Designing a minibinder for ATP synthase subunit delta

The binder covers a mostly helical surface of ATP synthase subunit delta from an Acidobacteriota bacterium, where neighboring stretches of the chain present nonpolar side chains among charged ones. Every structure and every change in binding described here comes from calculation, not experiment.

Target sequence: MISSAVAGRYARSLADVVFEERVEARVLEDLERFREIFAAVPDVLETFDSPAVAREAKGRLLEGLLERYPVSPVAANFLRVLLQNNRMRHFSPILDAFGKAVDARRGVVRARVTSAARLGEPELKMVEAGLSRFTGARVQVEPRTDPDLIGGCVVEIGSTVFDGSIRTRLAEVKRRLADARPERAPEARQD

Starting binder, 64 residues: PISAIDIQADYLMILAEIVGVDDDEEFRELYRKIKESDDEEERERLLEEQGERFKELFERLISA

The binder lays its first helix along this surface. Binder I2, in the loop before the helix, meets target R33 and I37, while I7 lies against target I37 and V41, and Q8 against V41. Further along, binder Y11 and I14 share target L61, I18 rests on target R60 and L61, and D10 and E17 form salt bridges with target R68. All mutations are in the binder, and each design is compared with the baseline, the best design up to that point.

The first design, A4→Q/E17→K, underperforms the starting binder in silico by a wide margin. Binder A4 only grazes target A40 and V41, whereas E17 pairs with target R68 and makes a backbone hydrogen bond to R60. Lysine puts a positive charge beside that arginine, a plausible source of repulsion, although the variant cannot be placed reliably enough to confirm it.

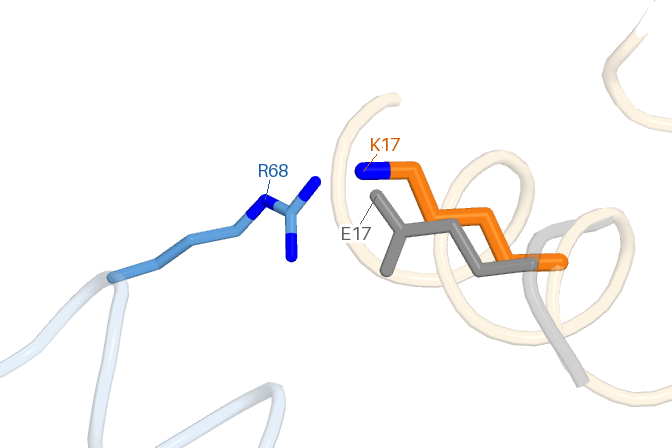
E17→K near target R68, with the old side chain in gray, the new one in orange and the target in blue. The close-ups each come from a single predicted structure, whose polar contacts are dashed; the text follows the consensus of the predictions, so the two can differ.

A4→L/E17→G is strongly disfavored by the calculation and yields no dependable complex. Glycine brings no repelling charge, but it removes the carboxylate that pairs with target R68 and tends to destabilize a helix. The larger side chain at binder position 4 may also contribute.

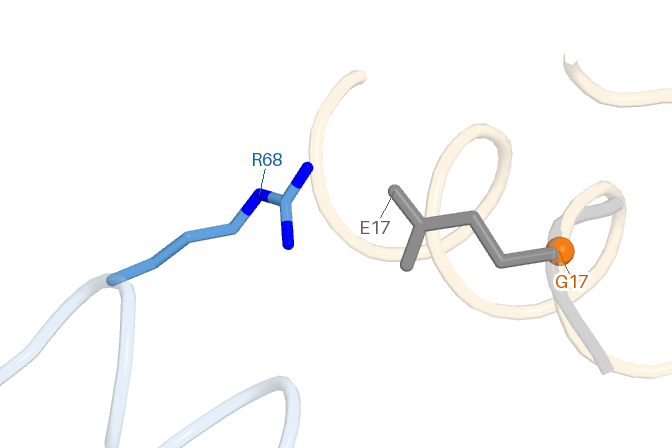
E17→G beside target R68.

With M13→L/E17→R, predicted affinity is much lower, and the binding mode is again uncertain. Binder M13 has only marginal contact with target R68, so the likelier cause is the replacement of the acidic E17 with an arginine facing another arginine.

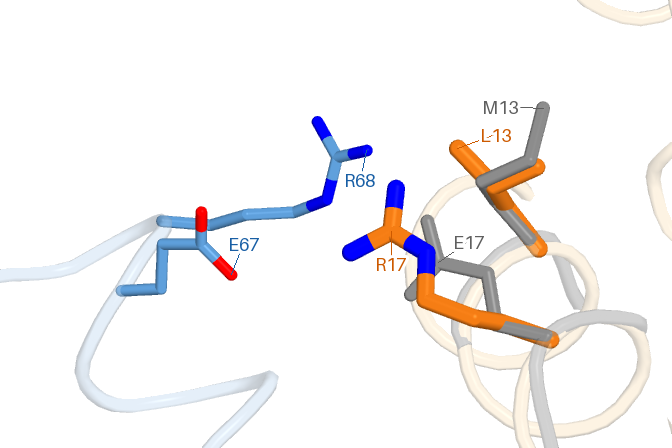
E17→R and M13→L with target E67 and R68.

D10→N/E17→V/I18→T is predicted to be severely damaging. In the baseline, D10 lies against target R68 and Y69, pairing with the arginine and hydrogen-bonding to the tyrosine. This design neutralizes both D10 and E17 and puts a smaller, polar residue where I18 covers target R60 and L61. No reliable structure emerges to separate these effects.

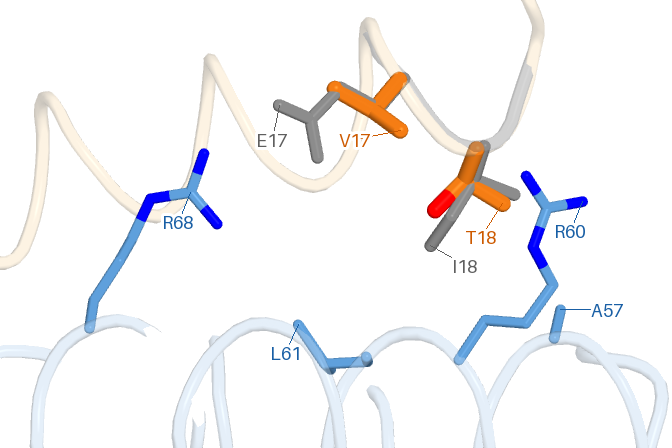
I18→T and E17→V, overlaid on the baseline pose, with target A57, R60, L61 and R68.

The calculation also weighs heavily against A4→V/D10→Y, leaving its position on the target unresolved. Here E17 is intact, but a bulky, neutral ring replaces the aspartate beside target R68 and Y69. This suggests that E17 alone may not satisfy the arginine, though the valine at position 4 could share the blame.

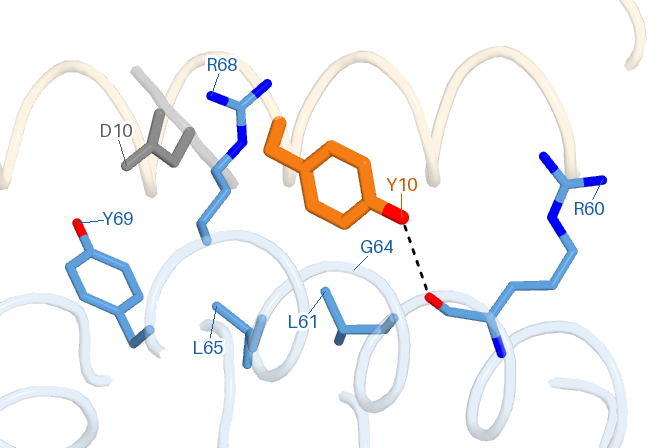
D10→Y among target R60, L61, G64, L65, R68 and Y69.

D6→G/D10→Q/I18→V falls far below the baseline in silico and has no trustworthy pose. Binder D6 merely brushes target Y69, but glycine there could loosen the helix. Glutamine can hydrogen-bond yet cannot replace the salt bridge from D10, and valine offers less surface than I18 to target R60 and L61.

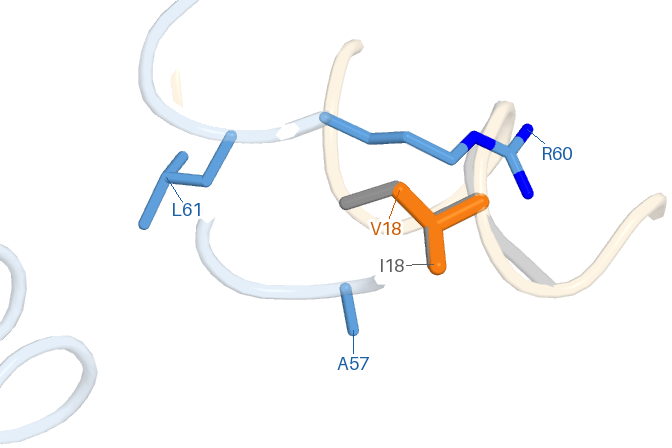
I18→V, superimposed on the baseline pose, near target A57, R60 and L61.

For I2→V/I7→V/D10→E, predicted affinity is lower. Binder V2 keeps target I37 but trades R33 for E36, and V7 still meets I37 and V41. E10 preserves the salt bridge to target R68 and still lies against Y69, but no longer hydrogen-bonds to it. The extra methylene may carry the carboxylate out of position, although the valines changed at the same time.

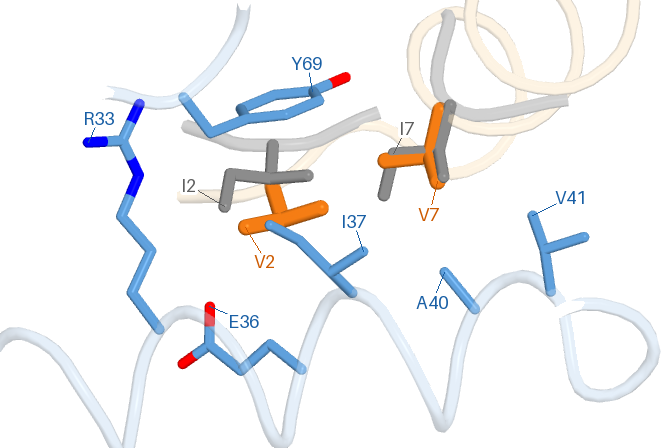
I7→V and I2→V with target R33, E36, I37, A40, V41 and Y69.

Q8→A/Y11→F/A64→D is predicted to be tolerated, about level with the baseline, and is not carried forward. Binder F11 keeps the tyrosine's contacts with target D43, V44 and L61, and touches T47 in place of hydrogen-bonding to it. A8 largely withdraws from target V41, and binder position 64 stays clear of the interface. The ring at position 11 therefore seems to matter more than its hydroxyl.

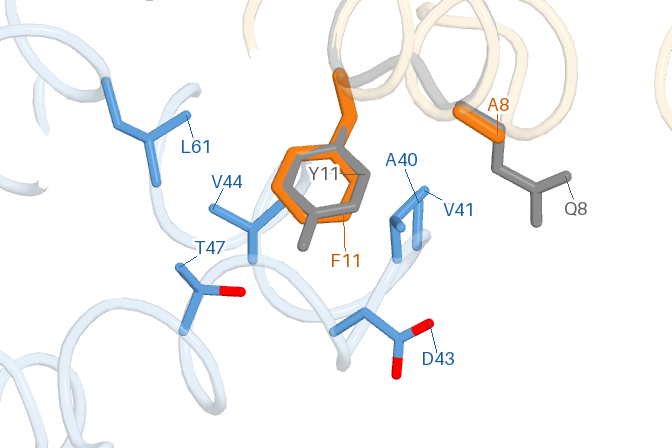
Y11→F and Q8→A with target A40, V41, D43, V44, T47 and L61.

I14→M/E17→N is heavily disfavored, with no credible placement on the target. Binder I14 normally sits among target L61, G64, L65 and R68, where the glycine leaves room for close approach. Flexible methionine may fill that space less well, but asparagine simultaneously removes the charge at position 17, so either mutation could be responsible.

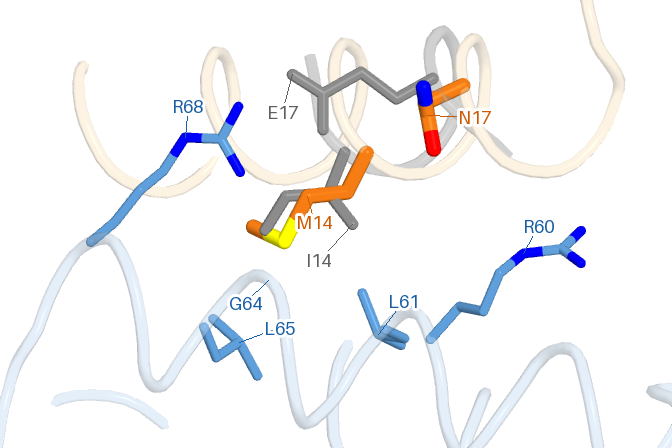
I14→M and E17→N facing target R60, L61, G64, L65 and R68.

D6→T/I7→V outperforms the starting binder in silico and becomes the baseline. Binder T6, like the aspartate, only skims target Y69, and V7 retains the isoleucine's contacts with I37 and V41. Binder I2 shifts from target R33 toward E36. These small differences do not explain the gain or assign it to either mutation. They do suggest that V7 was not the main liability when it accompanied E10.

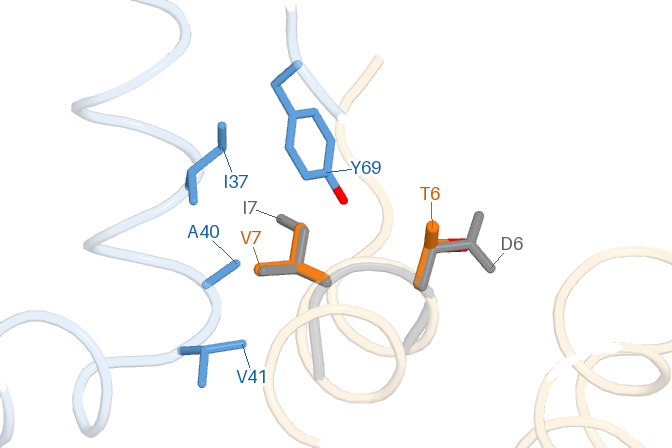
I7→V and D6→T near target I37, A40, V41 and Y69.

Against this new baseline, T6→D/D10→E/Y31→M is predicted to be very damaging. Position 6 remains at the edge of target Y69. E10 keeps the salt bridge to target R68 but loses Y69 altogether, while methionine removes a hydrogen bond that Y31, on the binder's second helix, makes to R68. Binder V7 also leaves target I37, and I18 gains a backbone hydrogen bond to R60. A weakened polar network around R68 and Y69 is a reasonable explanation.

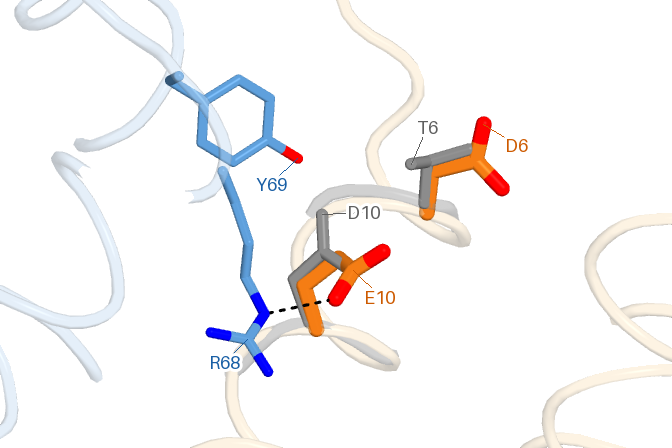
D10→E and T6→D beside target R68 and Y69.

Predicted affinity drops sharply with I14→G/E17→D, and the complex becomes ill-defined. Glycine removes the whole side chain that lay against target L61 and L65. Aspartate keeps the charge at position 17 with less reach toward target R68, but whether it would suffice cannot be judged alongside so drastic a mutation.

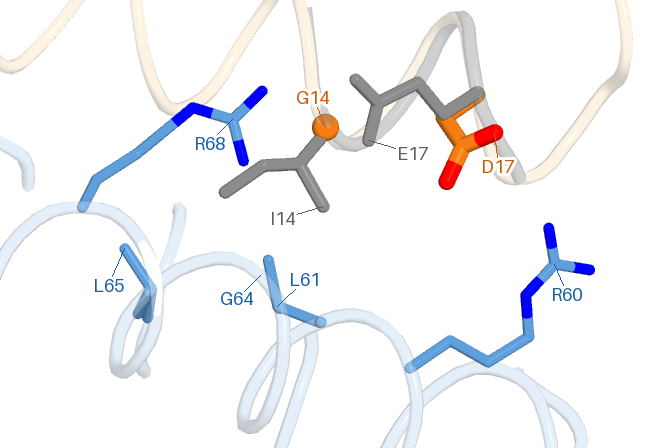
I14→G and E17→D, laid onto the baseline pose, with target R60, L61, G64, L65 and R68.

Y11→F/I14→F/I18→V underperforms badly in silico, without a reliable binding mode. Because F11 was tolerated earlier, suspicion falls on the other mutations. A rigid ring at position 14 may be too large for the space over target G64, and valine at 18 may cover target R60 and L61 less fully.

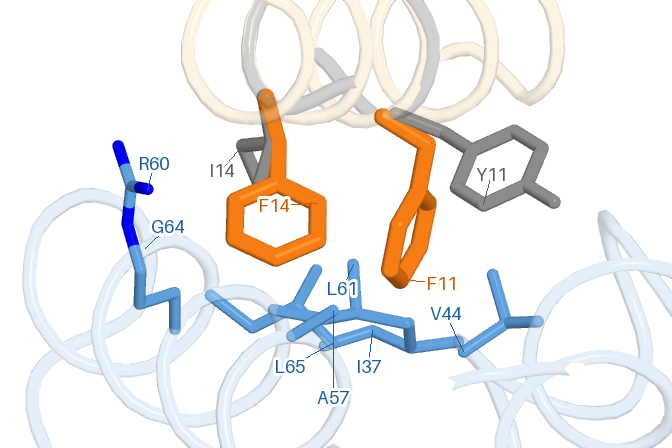
Y11→F and I14→F, overlaid on the baseline pose, with target I37, V44, A57, R60, L61, G64 and L65.

The calculation strongly disfavors I2→Y/A4→V/T6→V. Binder Y2 keeps target E36 and I37 and reaches R33 and Y69, V4 settles against target A40, and V6 remains peripheral to Y69. Binder V7 exchanges target I37 for A40, and Y11 picks up V41. The contacts do not account for the loss, and a broader interface is evidently no guarantee of a better prediction.

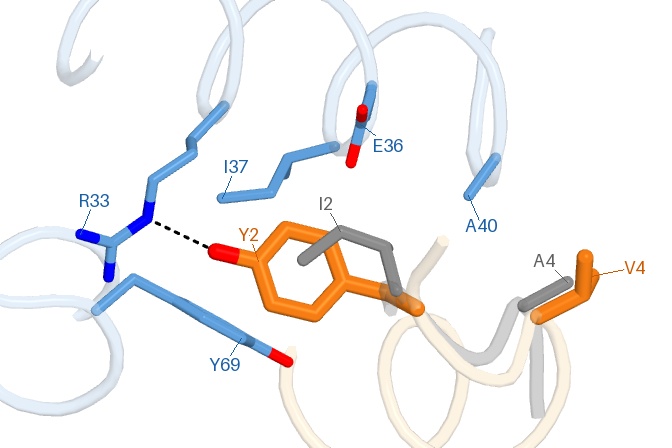
I2→Y and A4→V with target R33, E36, I37, A40 and Y69.

V7→I/D10→E gives a much lower predicted affinity. The restored isoleucine meets target I37 and V41 just as valine does, whereas E10 again holds R68 and loses Y69. Binder I2 also releases target E36, and I18 gains the backbone hydrogen bond to R60. Although D10→E is not tested alone, the hydrogen bond to Y69 disappears whenever glutamate is present, which points to side-chain length as well as charge.

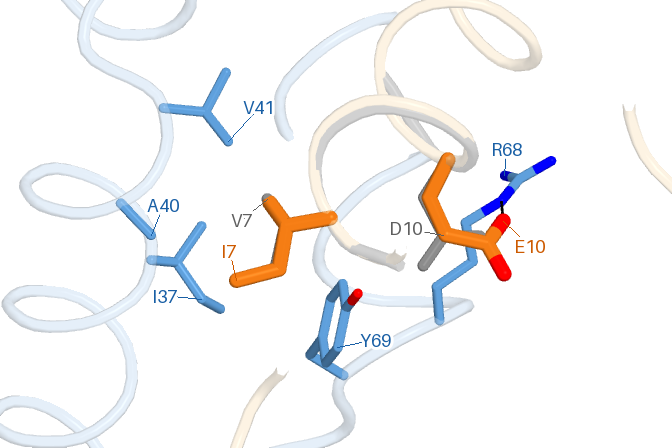
V7→I and D10→E with target I37, A40, V41, R68 and Y69.

A4→P/E48→R/F58→Y is predicted to be advantageous, and the baseline takes on all three mutations. Binder P4 rests against target A40, which alanine only grazed, while V7 loses target I37. Proline suits the first turn of a helix and may steady it there, which could distinguish it from valine, whose contact with A40 came in a disfavored design. Positions 48 and 58, on the third helix, make no persistent target contact, but indirect contributions cannot be excluded.

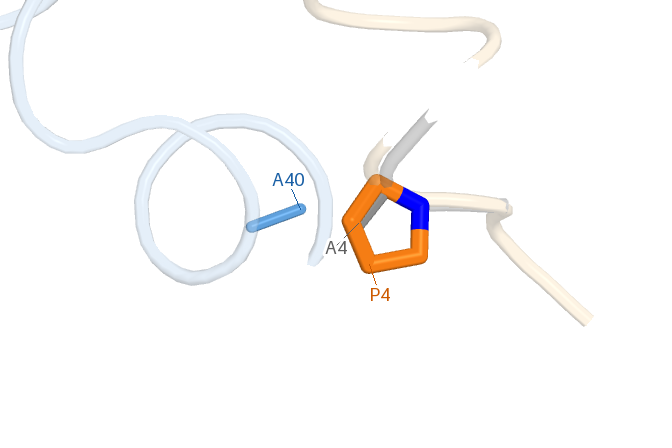
A4→P next to target A40.

I5→A/Q8→F/L46→I leaves predicted affinity essentially unchanged, so the baseline stays. Binder F8 lies against target V41 as glutamine did, and positions 5 and 46 remain off the interface. Binder Y58, L61 and I62 newly reach target T47, V53 and A52, respectively, while I2 loses target I37. With alanine also tolerated earlier, position 8 appears permissive.

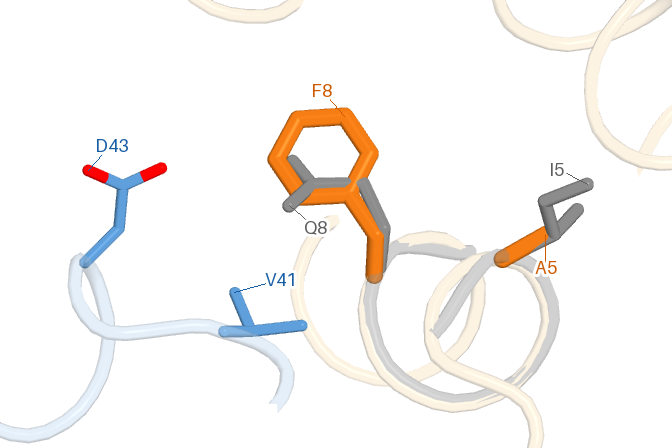
Q8→F and I5→A near target V41 and D43.

R43→K/G51→K underperforms in silico and is not retained. Both positions lie on the binder's third helix, with no sustained target contact before or after. Binder V7 gains target A40, which does not explain the decline. An effect on the binder's own fold is possible.

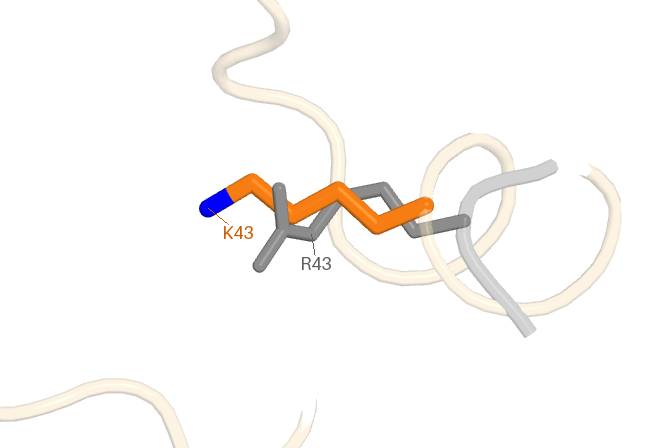
R43→K, with no target residue close enough to be drawn.

The best design overall is thus the one obtained with A4→P/E48→R/F58→Y, which also inherits D6→T/I7→V. It is predicted to bind far better than the starting binder, and its interface is modelled with confidence.

Final binder: PISPITVQADYLMILAEIVGVDDDEEFRELYRKIKESDDEEERERLLREQGERFKELYERLISA

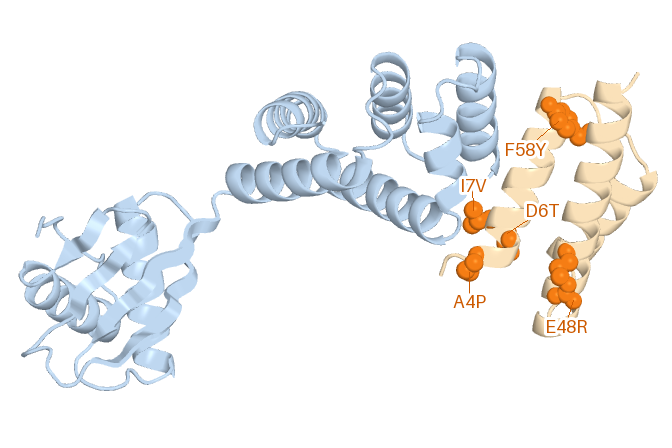
The final complex, with the target in pale blue, the binder in pale orange and side chains that differ from the start as orange spheres.

For this target, the predictions favor a helix that surrounds target R68 with acidic side chains: aspartate at binder position 10, which also hydrogen-bonds to target Y69, and glutamate at 17, with Y31 adding a hydrogen bond to the arginine. They favor an aromatic ring at 11, against target D43, V44 and L61, and isoleucines at 14 and 18 over the patch around target L61. Near the N-terminus, the favored combination is I2 beside target I37, P4 against A40, T6 at the margin and V7 against V41, while position 8 accepts varied side chains.

The calculations argue against neutral or positive residues at 10 and 17, a longer acid at 10, a different size or shape at 14, a smaller residue at 18, and bulk added at 2 simply to touch more of the target. Because these mutations all came in combinations, the recurring patterns around R68 and Y69 carry more weight than any inference about a single substitution.